# A nanobody against the cyanophage Pam3 baseplate plug gp18

Target, a Pam3 plug gp18 domain-containing protein: MQAINLNPVPNQSIAFNVDGAYWQVHLFQSLAFVCADVTRNGVALVTGVRCFVGQPLIPYSYLSEPNFGNFVFDNEVDWRNFGTSCNLFYLEKKETEQFELLRLNGGASTV

Starting nanobody: QVQLVESGGGLVQPGRSLRLSCAASGYDLFGRYMAWYRQAPGKQRELVASIFLSIPIYYADSVKGRFTISRDNGKNTVYLQMNSLKPEDTAVYYCNVNFGEYWGQGTQVTVSS

Structure prediction before any mutation:
Amino acid sequence: MQAINLNPVPNQSIAFNVDGAYWQVHLFQSLAFVCADVTRNGVALVTGVRCFVGQPLIPYSYLSEPNFGNFVFDNEVDWRNFGTSCNLFYLEKKETEQFELLRLNGGASTV
Amino acid sequence: QVQLVESGGGLVQPGRSLRLSCAASGYDLFGRYMAWYRQAPGKQRELVASIFLSIPIYYADSVKGRFTISRDNGKNTVYLQMNSLKPEDTAVYYCNVNFGEYWGQGTQVTVSS
């Protein structure tokens, strides 16, 4: 997993290479919510999705066999707190699956 | 060499608070899965709380509303704040990382009048 450097501003566009792809993320305040546009290798995956803590930005249910990771905010989404208490993480495919599985099962795991 | 060191245990009266710490060396926690377990004498080890990134993802029903898991990525440390302690919370508390791969040696918590 990798932390994505964010600025504490209500509108920003960032571009970076992670997990063998070129990503572009646009984060913007729209009324009461931070929203995101996400592009991978020039292909728009989501447009104007509302950002909530622990909810992956990209809904894989609309994609045929996605082989890439996802983005997750680790705290309540507020642009004033970007880079301090609110951080965006890129989780690789396996890490995303593990995160979602843990949330479904209430974090229960057998040792 | 990976080491996990729990601290903050002790003997306290019912209704008091303790804060447990799990500090890692030789292993970067960095938002990875971490869990607190506890084991009372003659009982099976039970999951108490777990965290992924800075997001608490599990609390046992017996501790909900009283215990809070958190992490400080800058200190490579995960915490368990235990409020309103009850005699039933008496156990050895263990931190665990990477789904059972690494365990600390445990810290004793005793809640008794």
């Amino acid at each position: 997993m990798q932390a994505i450097n964010l600025n504490p501003v209500p509108n920003q566009s960032i571009a970076f290479n992670v997990d063998g792809a070129y990503w572009q993320v646009h984060l913007f305040q729209s009324l009461a919510f931070v929203c995101a546009d996400v592009t991978r290798n020039g292909v728009a995956l989501v447009t104007g999705v509302r950002c909530f803590v622990g909810q992956p930005l990209i809904p894989y249910s609309y994609l045929s066999e996605p082989n890439f990771g996802n983005f997750v905010f680790d705290n309540e989404v507020d642009w004033r707190n970007f880079g301090t208490s609110c951080n965006l993480f890129y989780l690789e495919k396996k890490e995303t699956e593990q995160f979602e599985l843990l949330r479904l099962n209430g974090g229960a795991s057998t040792v | 060499q990976v080491q996990l060191v729990e601290s903050g245990g002790g003997l306290v009266q019912p209704g008091r608070s303790l804060r447990l710490s799990c500090a890692a060396s030789g292993y970067d926690l960095f938002g990875r899965y971490m869990a607190w377990y506890r084991q009372a004498p003659g009982k099976q080890r039970e999951l108490v709380a777990s965290i992924f990134l800075s997001i608490p993802i599990y609390y046992a029903d017996s501790v909900k509303g009283r215990f809070t898991i958190s992490r400080d990525n800058g200190k490579n440390t995960v915490y368990l704040q235990m409020n309103s302690l009850k005699p039933e919370d008496t156990a050895v508390y263990y931190c665990n990382v990477n789904f059972g791969e690494y365990w600390g040696q445990g810290t004793q918590v005793t809640v008794s009048s």

The site combined a hydrophobic helix face (target F99, L102), strand residues V72, F89 and L91, nearby M1, V53 and D74, and the G106–V111 tail. The nanobody's CDR2 covered the centre, while its Y58 and framework met the tail. Numbering is sequential along each chain, not an antibody scheme. All structures and outcomes were computed, not measured. Each mutant was compared with the reference, the best design so far.

## CDR2 and its aromatic neighbours

R32→Y, F52→M and I55→F together were predicted to be strongly unfavorable for binding. Binder F52 had rested against target M1, L91 and F99, and I55 against target V53, D74 and F99, while R32 only grazed target M1. The mutant could not be placed reliably, and no single mutation could be blamed.

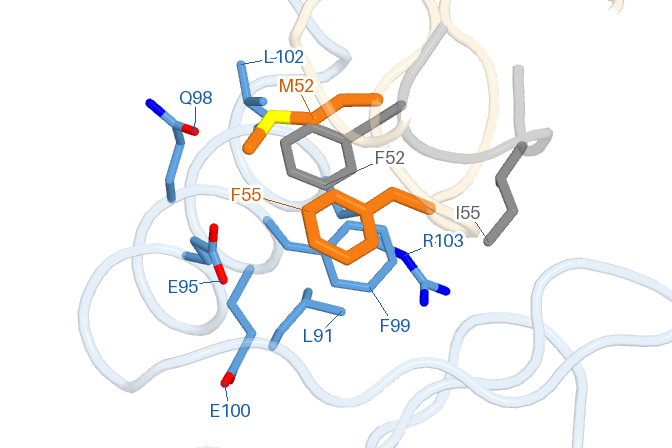
I55→F and F52→M laid onto the earlier pose, with old side chains gray, new ones orange and target residues, including L91, F99 and L102, blue. Here and below, any dashes link polar atoms that lie close in one sampled model; only those that persist from model to model count as bonds in the text.

With F52→L and Y58→D, predicted engagement faded. One ring was removed from the hydrophobic centre, and another, which had lain on target G106 and G107, gave way to a charge. Either might have mattered, but the modelled complex was too uncertain to tell.

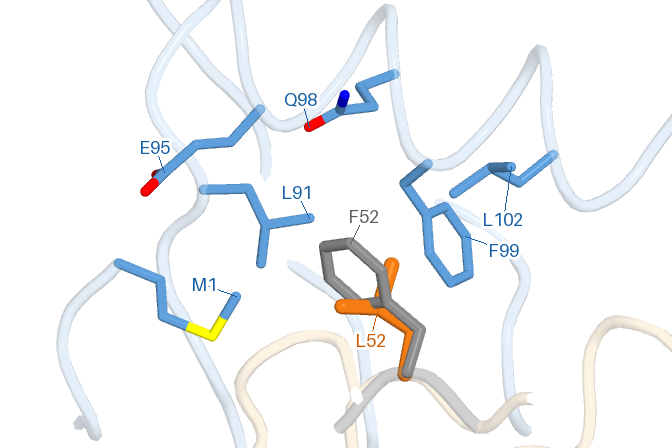
F52→L beside target M1, L91 and F99.

F30→Y left the reference the better predicted binder. Binder F30 had contacted target M1 and F89. The mutant had no dependable pose, but the added hydroxyl may have suited this greasy patch poorly.

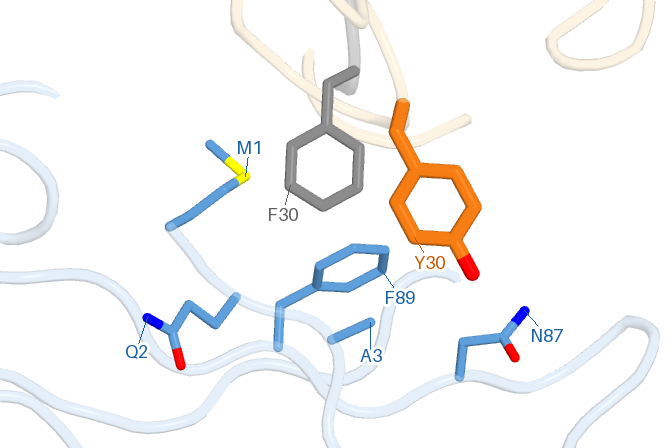
F30→Y beside target M1, A3, N87 and F89.

Y33→H with Y58→D was computed to be highly unfavorable. The tyrosines had covered target L102 and the tail glycines, respectively. Smaller, more polar replacements plausibly covered less, although no trustworthy complex emerged to show it.

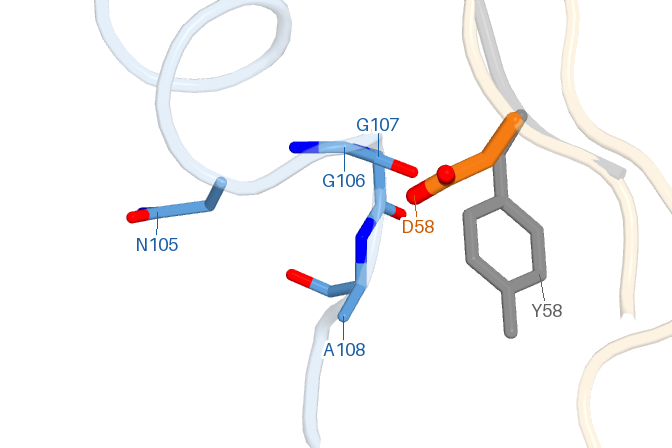
Y58→D laid onto the earlier pose, near target N105–A108.

With I55→F alone, modelled engagement weakened. Binder I55 had sat among target V53, D74 and F99, and the mutant's placement was uncertain. A ring may have fitted poorly alongside the CDR2 residues then present.

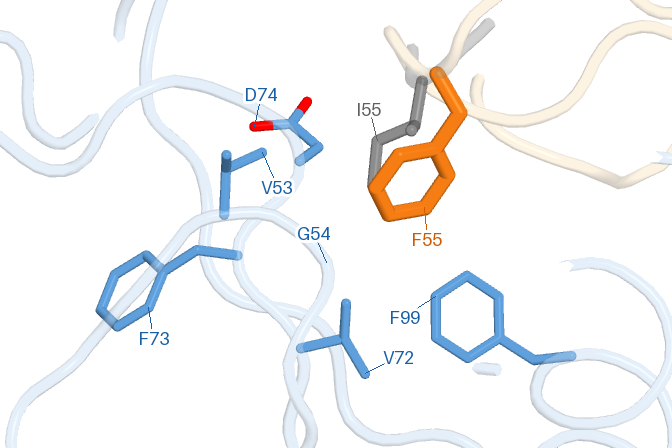
I55→F among target V53, G54, D74 and F99.

S50→Y was expected to bind less well than the reference. The serine had only brushed target G107, and the mutant found no convincing position. There may have been little room for a ring so near the tail backbone.

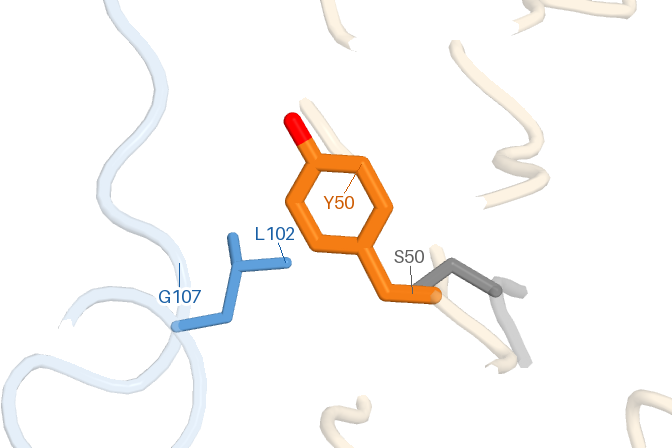
S50→Y near target L102 and G107.

F52→W with binder F99→G was predicted to be very unfavorable. The first enlarged a central side chain, and the second deleted the CDR3 ring that had met target Q98 and L102. Without a reliable pose, crowding and lost packing both remained possible causes.

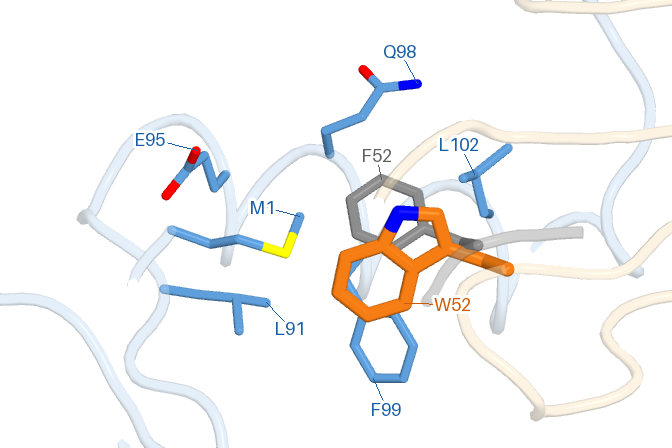
F52→W beside target M1, L91, F99 and L102.

For F30→G, I55→F and Y58→N, computed engagement declined. The rings facing target M1 and F89 and the tail glycines were gone, and the added ring apparently did not compensate. New contacts could not be assigned, and the starting design remained the reference.

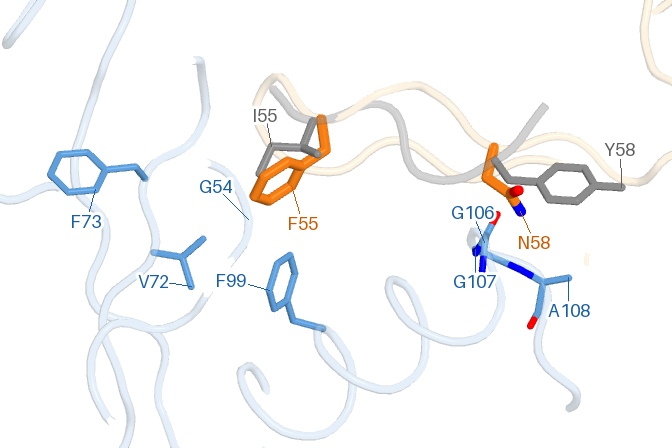
I55→F and Y58→N near target G54, F99 and G106–A108.

## The helix face and adjoining strands

P56→L outperformed the reference as a predicted binder. Proline had made no steady contact, whereas leucine reached target F99, L102 and R103, probably adding hydrophobic cover to the helix. Binder R32 and L53 gained contacts with target M1 and F99, respectively, while binder I57 left target L102 and Y58 left target G106. This mutant became the reference.

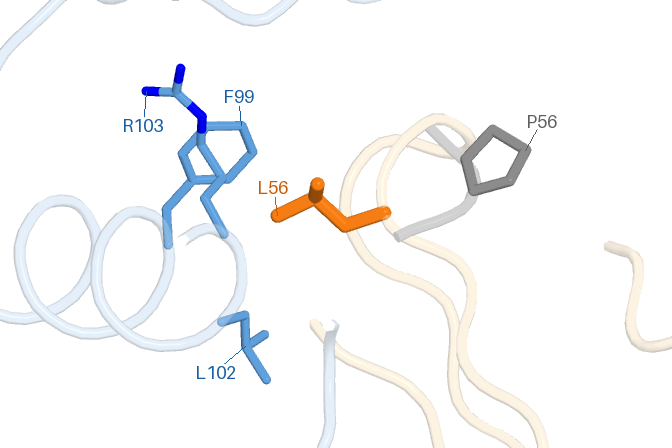
P56→L beside target F99, L102 and R103.

F52→M, L53→F and I55→F together were predicted to favor binding and were carried forward. Binder M52 kept target F99 and exchanged M1 for L102. Binder F53 and F55 retained their predecessors' contacts, adding target D74 and G54, respectively. Binder S50 also gained a hydrogen bond to the target G107 backbone. F52→M and I55→F had appeared in poorer mutants, so their effect probably depended on neighbours such as binder F53 or L56.

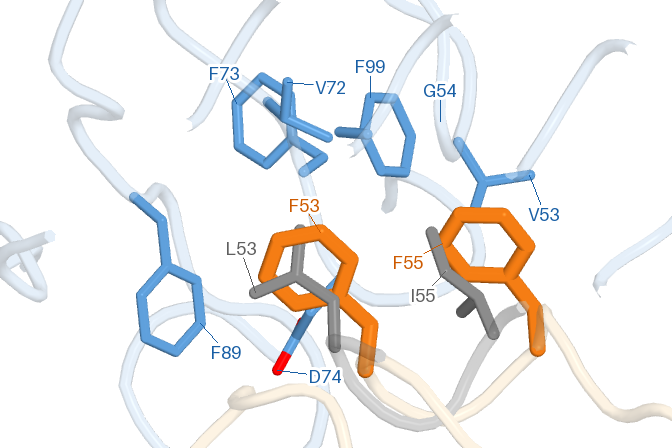
L53→F and I55→F among target V53, V72, D74, F89 and F99.

With F30→M and F55→V, modelled engagement dropped. Binder F55 had spanned target V53, G54, D74 and F99, but valine reached only V53, suggesting it was too short. Binder M30 kept target F89 but traded A3 and N87 for M1. A salt bridge from binder R32 to target E95 also disappeared.

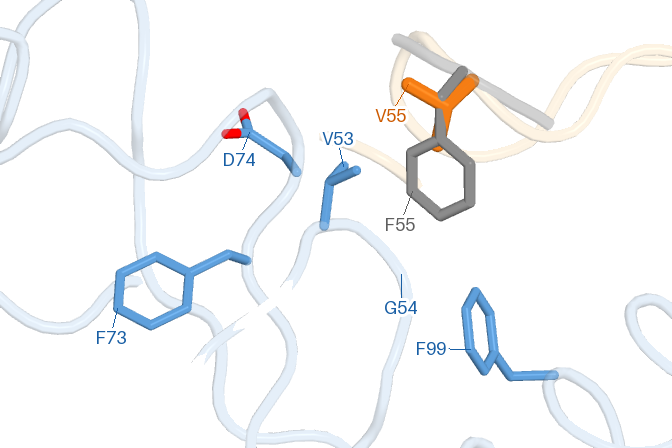
F55→V near target V53, G54, D74 and F99.

## The target's termini and the rim of the site

M34→S with N96→V was expected to bind better than the reference, and replaced it. Binder position 34 made no steady contact before or after, and position 96 only skimmed target V111 in both. The R32 salt bridge to target E95 was lost, as was binder Y33's contact with target S109. The contacts did not explain the gain.

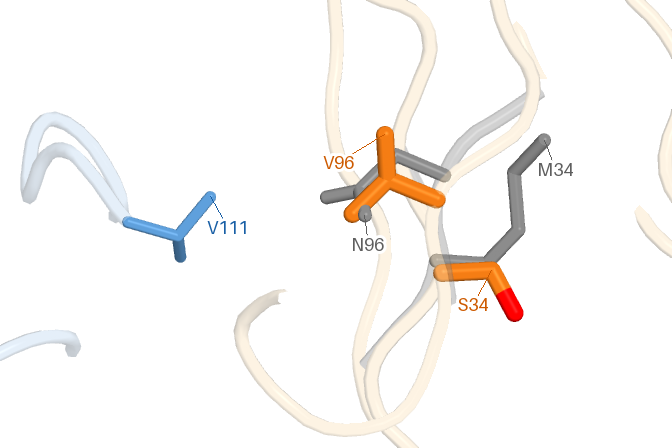
N96→V and M34→S, with target V111.

F30→S with Y58→L was computed to be unfavorable. Binder F30 had covered target A3, N87 and F89, whereas serine scarcely reached F89. Binder position 58 shifted from target G107 and A108 to G106. Binder Y37 and S50 lost hydrogen bonds to the tail backbone, which a new one from binder S54 to target N75 apparently did not offset.

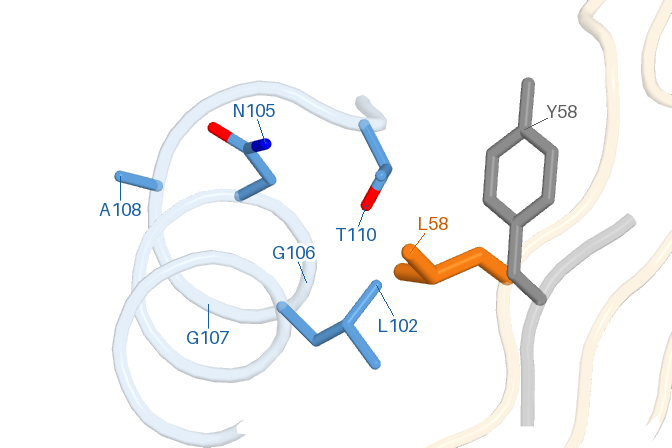
Y58→L near target G106, G107 and A108.

With R32→S and N98→G, predicted engagement intensified, and both were kept. Binder R32 had leaned on target M1 and hydrogen-bonded to its backbone, while serine hardly touched it. Binder position 98 had no steady contact either way. However, binder L47 gained target A108, and binder F99 met the target's own F99. The smaller residues may have let CDR3 settle closer, though neither was tested alone.

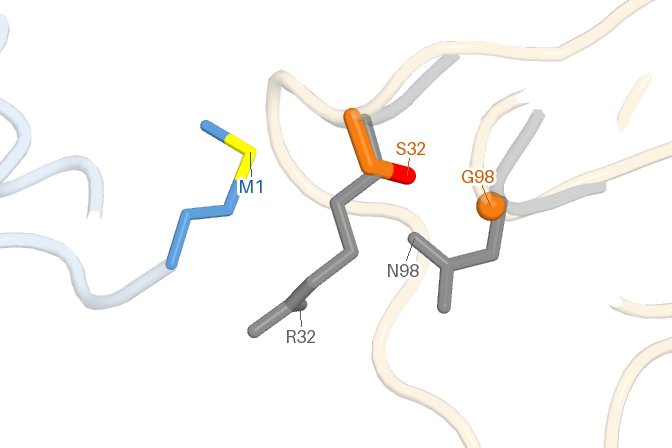
R32→S and N98→G, with target M1.

## The patches around target F99 and F89

M52→L with L56→A left the reference a far better predicted binder. Alanine lost the leucine's contacts with target F99, L102 and R103, and binder L52 kept target M1 and F99 but lost L102. The backbone hydrogen bond between binder S54 and target D74 also went. Uncovering the helix was the likely cost.

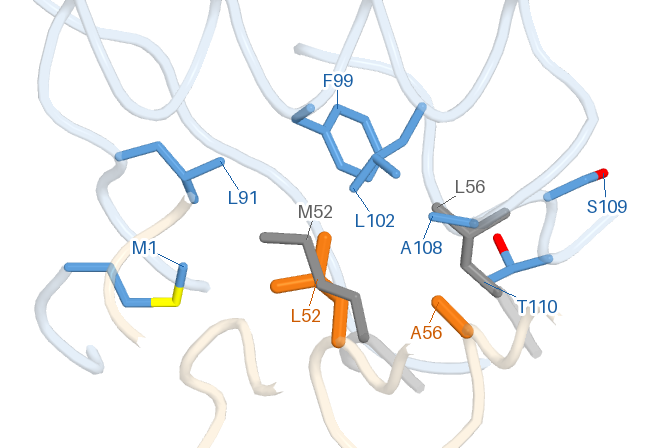
M52→L and L56→A near target M1, L91, F99 and L102.

F30→I with V96→I was predicted to be unfavorable. Binder I30 held target F89 but not A3 or N87, and I96 lost valine's marginal touch on target V111. Binder M52 and F99 also parted from target M1 and F99, respectively. A branched side chain at position 30 probably lacked the ring's reach.

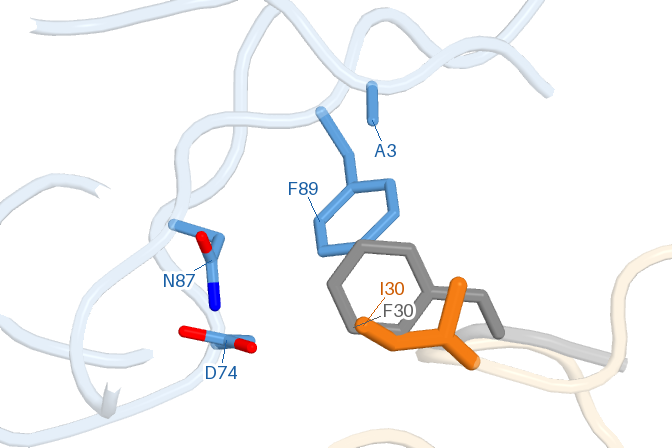
F30→I near target A3, N87 and F89.

## What the target wants from a binder

The best design carried R32→S, M34→S, F52→M, L53→F, I55→F, P56→L, N96→V and N98→G. Its interface was modelled confidently, and it was predicted to bind far better than the start.

Final nanobody: QVQLVESGGGLVQPGRSLRLSCAASGYDLFGSYSAWYRQAPGKQRELVASIMFSFLIYYADSVKGRFTISRDNGKNTVYLQMNSLKPEDTAVYYCVVGFGEYWGQGTQVTVSS

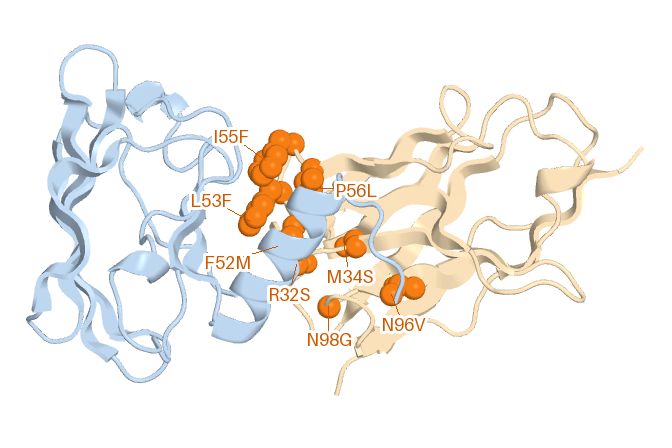
The final complex, with the target pale blue, the binder pale orange and side chains differing from the start as orange spheres.

The predictions favored a hydrophobic CDR2 gathered around target F99. Leucine at binder position 56, facing the helix, had the clearest support because it was introduced alone. With it, binder M52, F53 and F55 worked as a set spanning helix and strands. At the edges, the preferred designs kept binder F30 against target F89, Y58 along the tail, and Y33 and F99 on the helix. Binder Y37, S50 and S54 supplied hydrogen bonds to the target backbone. Binder S32 with G98, and S34 with V96, were favored as pairs despite little direct contact.

The predictions argued against tyrosine at binder positions 30 and 50, and against F55 in the otherwise unchanged starting loop. Mutants that shortened binder 55 or 56, removed the ring at 30, or replaced Y58 also fared worse, though always with other mutations present.